The target is a bacterial DUF3303 domain-containing protein.

Target sequence: MNMLYMVTWTLYPETFDEALQYFSQMTVEDDREQLGDAVTLVGRWNDLVSRTGVAILESDDLSAVNAFCLQWQNVCDLTITPVMNDEEVRALGRARPTPPSD

Starting minibinder sequence: SEEEEEELAELSRRAVEAVDRLFDEIDETGETPSEVFRRAVRAVFDLGLLYKGLKGFNKVVFEALRLARERYEELQQ

Structure prediction before any mutation:
């Protein structure tokens, strides 16, 4: 079963322009190669004004998620957080015991 | 393939050489460590774009960025 990871980052100010220019030239195929076979990009959103962003990655291999993120560590700070989608959250809620009624 | 591995090795050699040259020149240029680091990152990214599409090129590029960061951090000691 694949896990969902929320990756958030802040690009360093001193190399922001360089990273943006490089990313602007990358393609979806370049992304796929950098992610590797074990990691799927579900979605990515960028806040260029704050130099931050968020991506949702899907994988059953946390080491592969880390390896992808470590490639970028020299131009930004990143965090990786396991998350659940709505279906997973709802299923968890349905499985919890119902509180007793008075 | 062997040809792709040779191209990746050439990218790596060029990127490492560019980083080392930029940092080795710092006494002559009078640039700050941050200015040299920015130029090194630009040089590595520009080289990487020449090899765009080659399997593994991004990994080589980001490994060279690590060298640039290491050189920068040595100057901050």

Every structure and every effect on binding described here is computed, not measured.

The first variant puts valine in place of the binder's Leu49, a residue in helix 2 that rests against Tyr22 and Gln25 of the target. The model says this substitution leaves the interface about as strong as before. Valine reaches the same target residues, so a slightly shorter aliphatic side chain appears to suffice. With nothing gained, the starting design remains the template, the best design so far and the one on which the next variant is built.

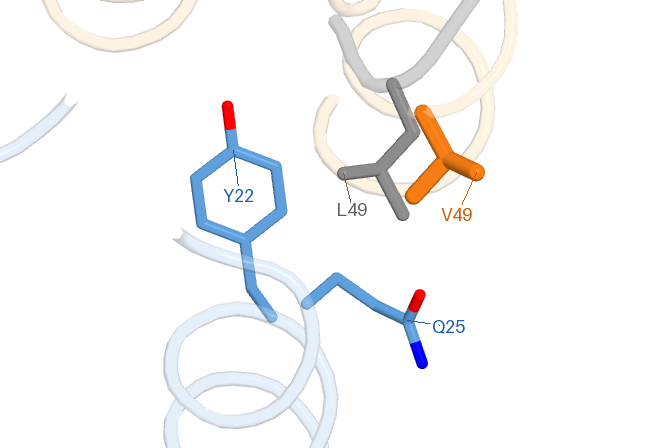
Valine in place of binder Leu49 beside target Tyr22 and Gln25, with the old side chain gray, the new one orange and the target's residues blue. Throughout, dashed lines are the polar contacts of just the one model drawn; a bond that most other predictions lack is treated as absent in the text.

The next variant has histidine in place of Arg38, and phenylalanine in place of both Val41 and Val61. In helix 2, Arg38 forms a salt bridge with the target's Glu18 and Val41 lies against its Thr15, while Val61 in helix 3 meets its Tyr22. This variant behaves as a compromised binder in the prediction and is dropped. It has no reliable placement on the target. The rings may crowd spaces that suit valine, but the loss cannot be assigned to any one substitution.

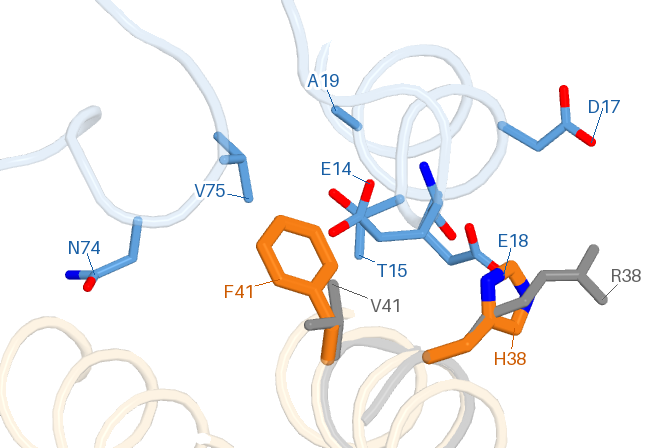
Histidine in place of binder Arg38 and phenylalanine in place of Val41, laid onto the template's pose near target Glu14, Thr15 and Glu18.

Now consider tryptophan in place of Lys55, which sits in a binder loop and only grazes the target's Glu33. This binder should hold the target less avidly than the template, so the lysine stays. The model cannot place the variant with confidence. Losing a positive charge near a glutamate could matter, although so faint a contact explains little.

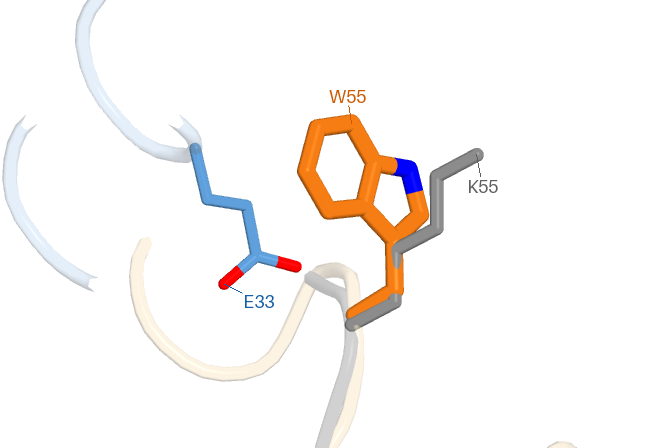
Tryptophan in place of binder Lys55, laid onto the template's pose near target Glu33.

The change here is leucine in place of the binder's Val41, which lies against the target's Thr15. The predicted effect is a looser hold, and valine is kept. No trustworthy pose emerges. Since leucine adds just one carbon and moves the branch point outward, the fit against the threonine is probably close, with little room for a longer side chain.

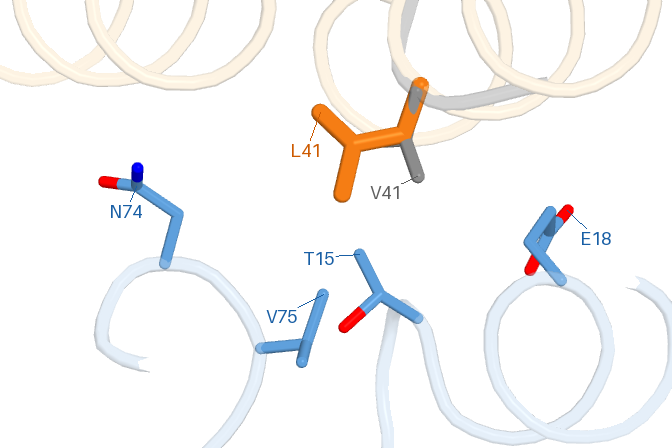
Leucine in place of binder Val41, with target Thr15, Glu18, Asn74 and Val75.

Further along helix 2, tryptophan goes in place of Phe45, whose ring lies among the target's Glu18, Ala19, Tyr22 and Val75. The model says the substitution weakens the interface, and the template is unchanged. Where this variant would sit is uncertain. The site is largely nonpolar, but the larger indole ring likely exceeds the space available.

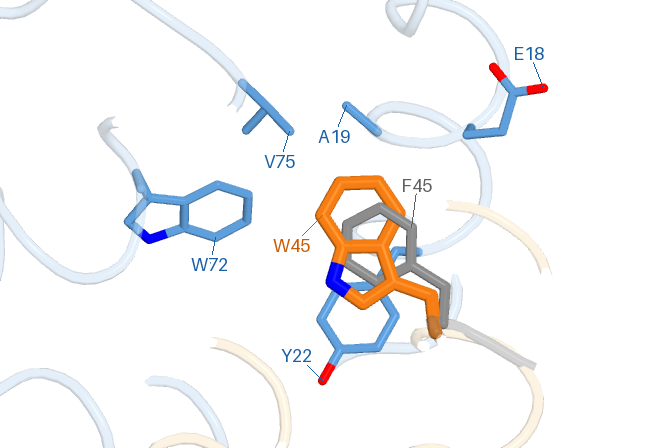
Tryptophan in place of binder Phe45, with target Glu18, Ala19, Tyr22, Trp72 and Val75.

Next comes tyrosine in place of the binder's Arg38, the salt-bridge partner of the target's Glu18. The variant is predicted to be an improved binder and becomes the template. Tyr38 gives up the bridge and lies against the target's Glu14. Elsewhere, binder Phe57 now meets target Tyr22, and binder Arg69 gains a hydrogen bond to target Asn74. Binder Phe37 leaves target Thr15, and the salt bridge from binder Lys52 to target Asp30 disappears. The gain may therefore reflect a resettling of the whole binder as well as the ring's own packing.

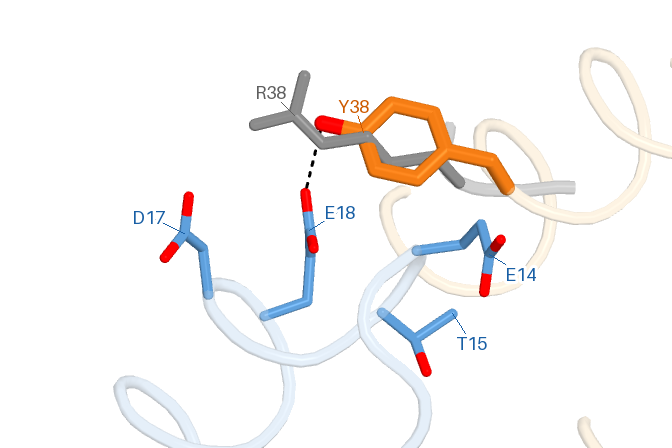
Tyrosine in place of binder Arg38, with target Glu14, Thr15, Asp17 and Glu18.

The following variant combines alanine in place of Phe45, glutamate in place of Lys55 and phenylalanine in place of Val61. On the target, Phe45 covers the patch from Glu18 to Tyr22 along with Val75, Lys55 brushes Glu33, and Val61 touches Tyr22. This binder should bind far less avidly than the template and is set aside. It finds no dependable pose. Alanine could leave a cavity, glutamate could repel the target's Glu33, and the added ring could clash, but these effects cannot be separated.

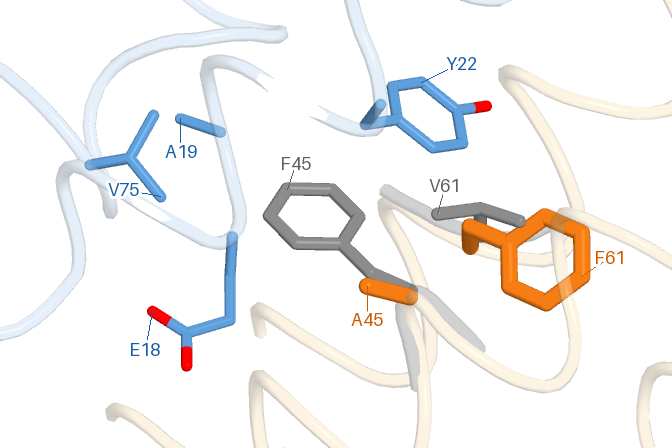
Alanine in place of binder Phe45 and phenylalanine in place of Val61, laid onto the template's pose near target Glu18, Ala19, Tyr22 and Val75.

Another change is arginine in place of Asp46, a helix 2 residue with no consistent target contact. The computed hold becomes much tighter, and this variant is the new template. Arg46 lies along the target's Glu18 and forms a salt bridge with it. Binder Arg42 also gains contact with target Thr15, as does binder Asn58 with target Asp30. The likely reason is electrostatic: a negative charge near Glu18 gives way to a long, positive side chain, which restores the kind of pairing that Arg38 once supplied.

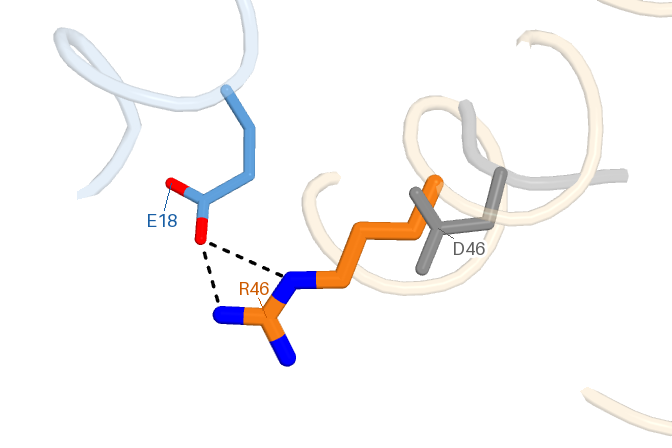
Arginine in place of binder Asp46, with target Glu18.

Now helix 2 receives glutamate in place of Tyr38, aspartate in place of Gly48 and tryptophan in place of Leu49. In this template, Tyr38 lies against the target's Tyr12, Glu14 and Thr15, Gly48 skims its Tyr22, and Leu49 rests on its Gln21, Tyr22 and Gln25. The model says the combination greatly weakens the interface, so it is discarded. No convincing pose is found. Extra negative charge facing an acidic surface is a plausible cause, as is crowding around the target's Tyr22.

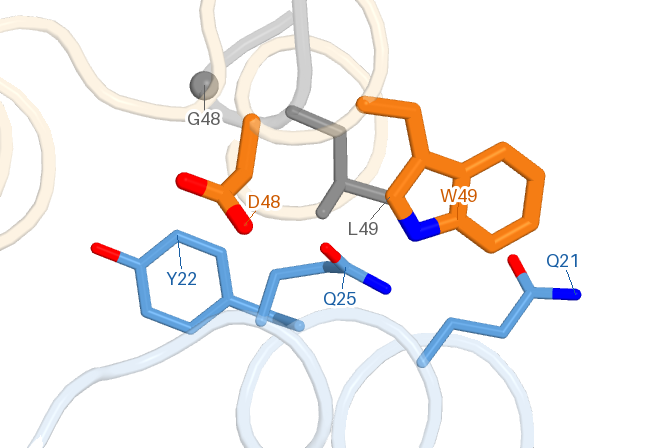
Tryptophan in place of binder Leu49 and aspartate in place of Gly48, laid onto the template's pose near target Gln21, Tyr22 and Gln25.

The next variant has leucine in place of Phe45, phenylalanine in place of Tyr51 and asparagine in place of Arg66. Phe45 contacts the target's Glu18, Ala19, Tyr22 and Val75, Tyr51 has no regular partner on the target, and Arg66 in helix 3 just reaches its Asn74. The variant behaves as an improved binder in the prediction, and all three substitutions enter the template.

Leu45 keeps the old contacts except Val75, and Phe51 still makes no lasting contact. Asn66 hydrogen-bonds to the target's Asn74, a natural pairing of amides. Binder Leu65 also settles against that asparagine, and binder Asn58 gains a hydrogen bond to target Asp30. These contacts may account for the gain, but no single substitution can take the credit.

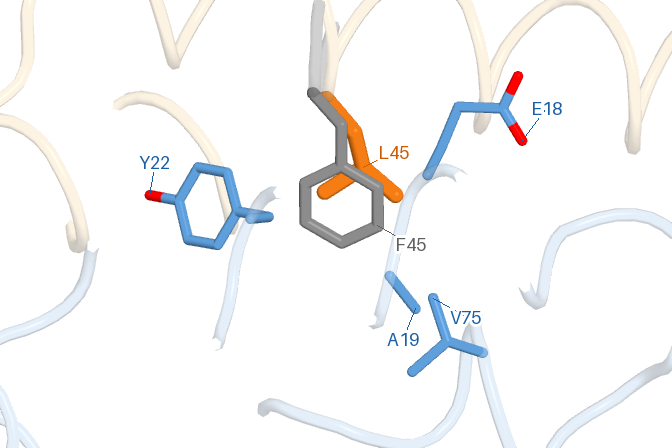
Leucine in place of binder Phe45, with target Glu18, Ala19, Tyr22 and Val75.

Consider lysine in place of Arg42, alanine in place of Leu45 and tryptophan in place of Leu65. Arg42 hydrogen-bonds to the backbone of the target's Glu14 and lies against its Thr15 and Glu18. Leu45 covers target Glu18, Ala19 and Tyr22, while Leu65 touches target Asn74 and bonds to it through the binder's backbone. This binder is expected to bind much less avidly, and the template stands. Lys42 keeps the hydrogen bond but loses Thr15, and Ala45 scarcely reaches Glu18 and Tyr22. Trp65 retains its contacts and adds the target's Val75. Thinner packing along helix 2 is a likely, though unisolated, cause.

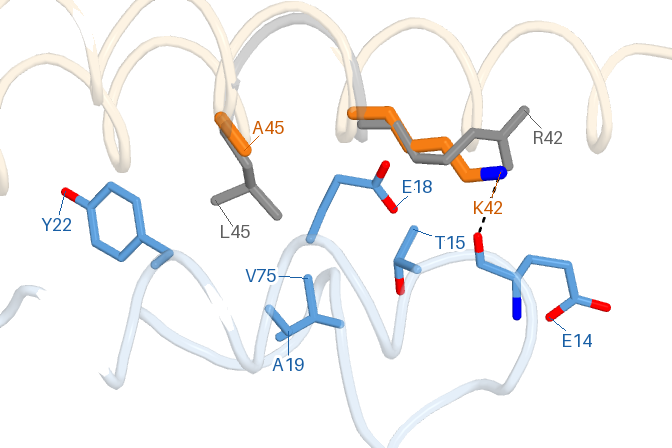
Lysine in place of binder Arg42 and alanine in place of Leu45, with target Glu14, Thr15, Glu18, Ala19 and Tyr22.

The changes now are phenylalanine in place of Tyr38, aspartate in place of Arg42 and asparagine in place of Gly56. Tyr38 and Arg42 together cover the target's Tyr12, Glu14, Thr15 and Glu18, while Gly56, in the binder's loop, brushes its Glu33. The predicted hold is far looser, and none is kept. The variant cannot be positioned reliably. Reversing a charge beside the target's glutamates could well be unfavorable, but the other substitutions may contribute too.

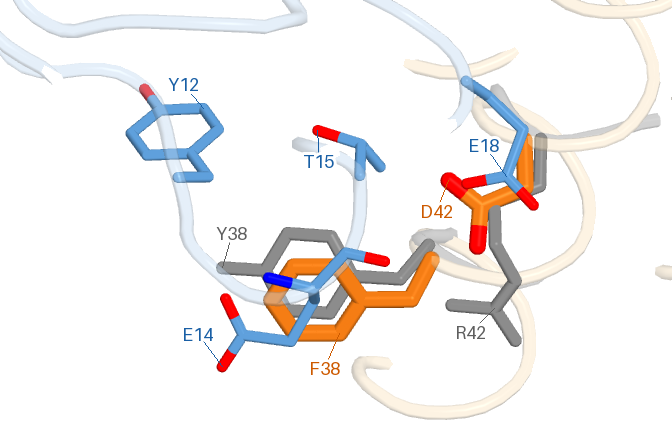
Phenylalanine in place of binder Tyr38 and aspartate in place of Arg42, laid onto the template's pose near target Tyr12, Glu14, Thr15 and Glu18.

Next, lysine goes in place of the binder's Leu49, which rests on the target's Gln21, Tyr22 and Gln25. The model says this severely weakens the interface, so leucine stays. No credible pose results. Given that valine is tolerated in the starting design, this position probably needs a compact nonpolar group, and burying a charge against the tyrosine ring may be costly.

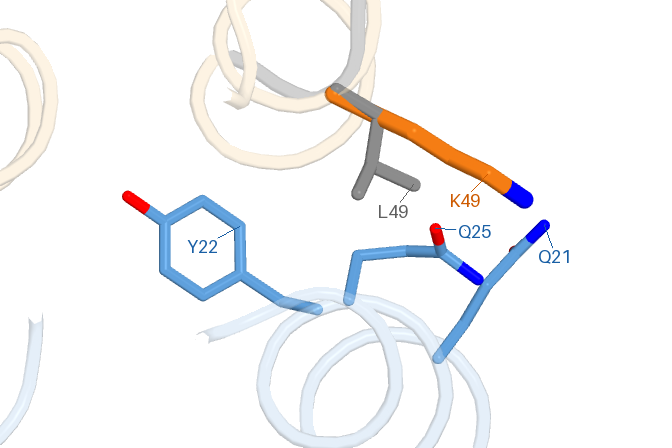
Lysine in place of binder Leu49, laid onto the template's pose near target Gln21, Tyr22 and Gln25.

In helix 3, aspartate goes in place of Arg69, which lies against the target's Gln73 and Asn74 and hydrogen-bonds to the backbone of the former and to the latter. The variant is computed to be a heavily compromised binder and is not adopted. Asp69 hardly reaches either residue. Binder Arg42 also loses target Thr15, and binder Asn58 loses target Asp30. Aspartate is short and cannot donate these hydrogen bonds, and removing this anchor seems to unsettle distant contacts.

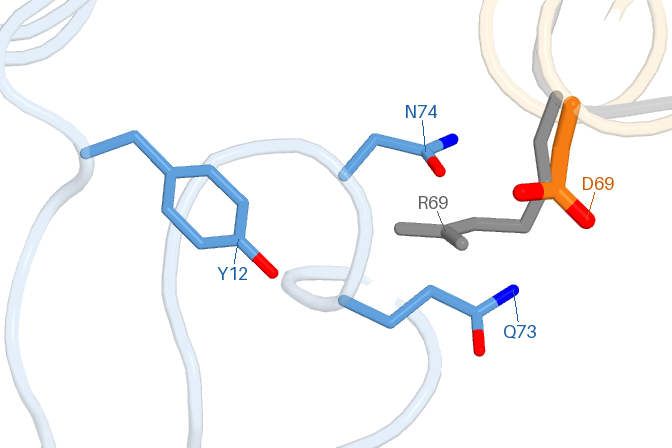
Aspartate in place of binder Arg69, with target Tyr12, Gln73 and Asn74.

Another variant has leucine in place of Phe37, tyrosine in place of Leu45 and phenylalanine in place of Leu49. Phe37 now touches the target's Asn74, and the leucines line the target helix from Glu18 to Gln25. This binder should bind far less avidly than the template, which is retained. Its placement is unreliable. Rings on neighboring helical turns may crowd the target's Tyr22, although phenylalanine does fit at position 45 in earlier templates, and the change at 37 may also matter.

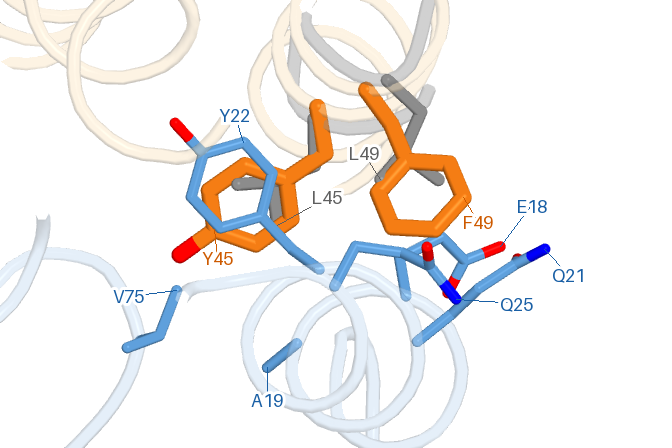
Tyrosine in place of binder Leu45 and phenylalanine in place of Leu49, laid onto the template's pose near target Glu18, Ala19, Gln21, Tyr22 and Gln25.

The change here is lysine in place of the binder's Leu65, which touches the target's Asn74 and makes a backbone hydrogen bond to it. The predicted hold is much looser, and leucine is kept. Lys65 still touches Asn74, but its hydrogen bond goes to the backbone of the target's Gln71. Binder Leu45, Asn58 and Phe62 lose their packing on target Ala19, Asp30 and Tyr22, respectively. Accommodating the charged tip may shift the binder away from its better fit.

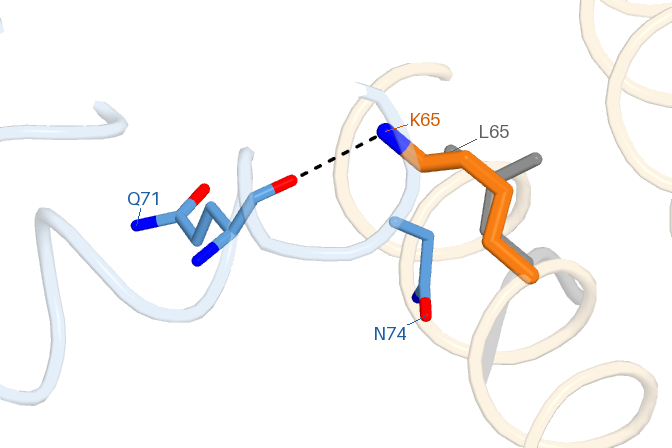
Lysine in place of binder Leu65, with target Gln71 and Asn74.

The best design overall carries Tyr38, Leu45, Arg46, Phe51 and Asn66. It is predicted to bind far better than the starting design, with a confidently modelled interface.

Final sequence: SEEEEEELAELSRRAVEAVDRLFDEIDETGETPSEVFYRAVRAVLRLGLLFKGLKGFNKVVFEALNLARERYEELQQ

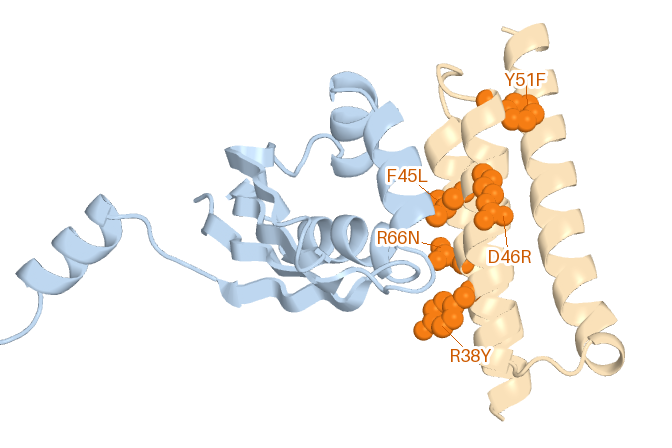
The final complex, with the target pale blue, the binder pale orange and the side chains that differ from the start as orange spheres.

For this target, the predictions favor close nonpolar packing around its Tyr22, supplied by binder Leu45, Leu49, Phe57, Val61 and Phe62. Position 45 accepts leucine or phenylalanine, and position 49 leucine or valine. Beside the target's Tyr12, Glu14 and Thr15, they favor tyrosine at binder position 38 and a compact valine at 41. The target's Glu18 is well served by binder arginines at 42 and 46, with the clearest evidence for 46.

Around this core, binder Asn58 hydrogen-bonds to target Tyr22 and Asp30, and binder Lys52 to target Gln25. The target's Gln73 and Asn74 favor a long hydrogen-bond donor at binder position 69, with Leu65, Asn66 and Phe37 also meeting Asn74.

The predictions disfavor leucine at binder position 41, tryptophan at 45 or 55, lysine at 49 or 65, and aspartate at 46 or 69. Alanine at 45, phenylalanine at 61 and acids at 38 or 42 also look unpromising, though they appear only alongside other substitutions.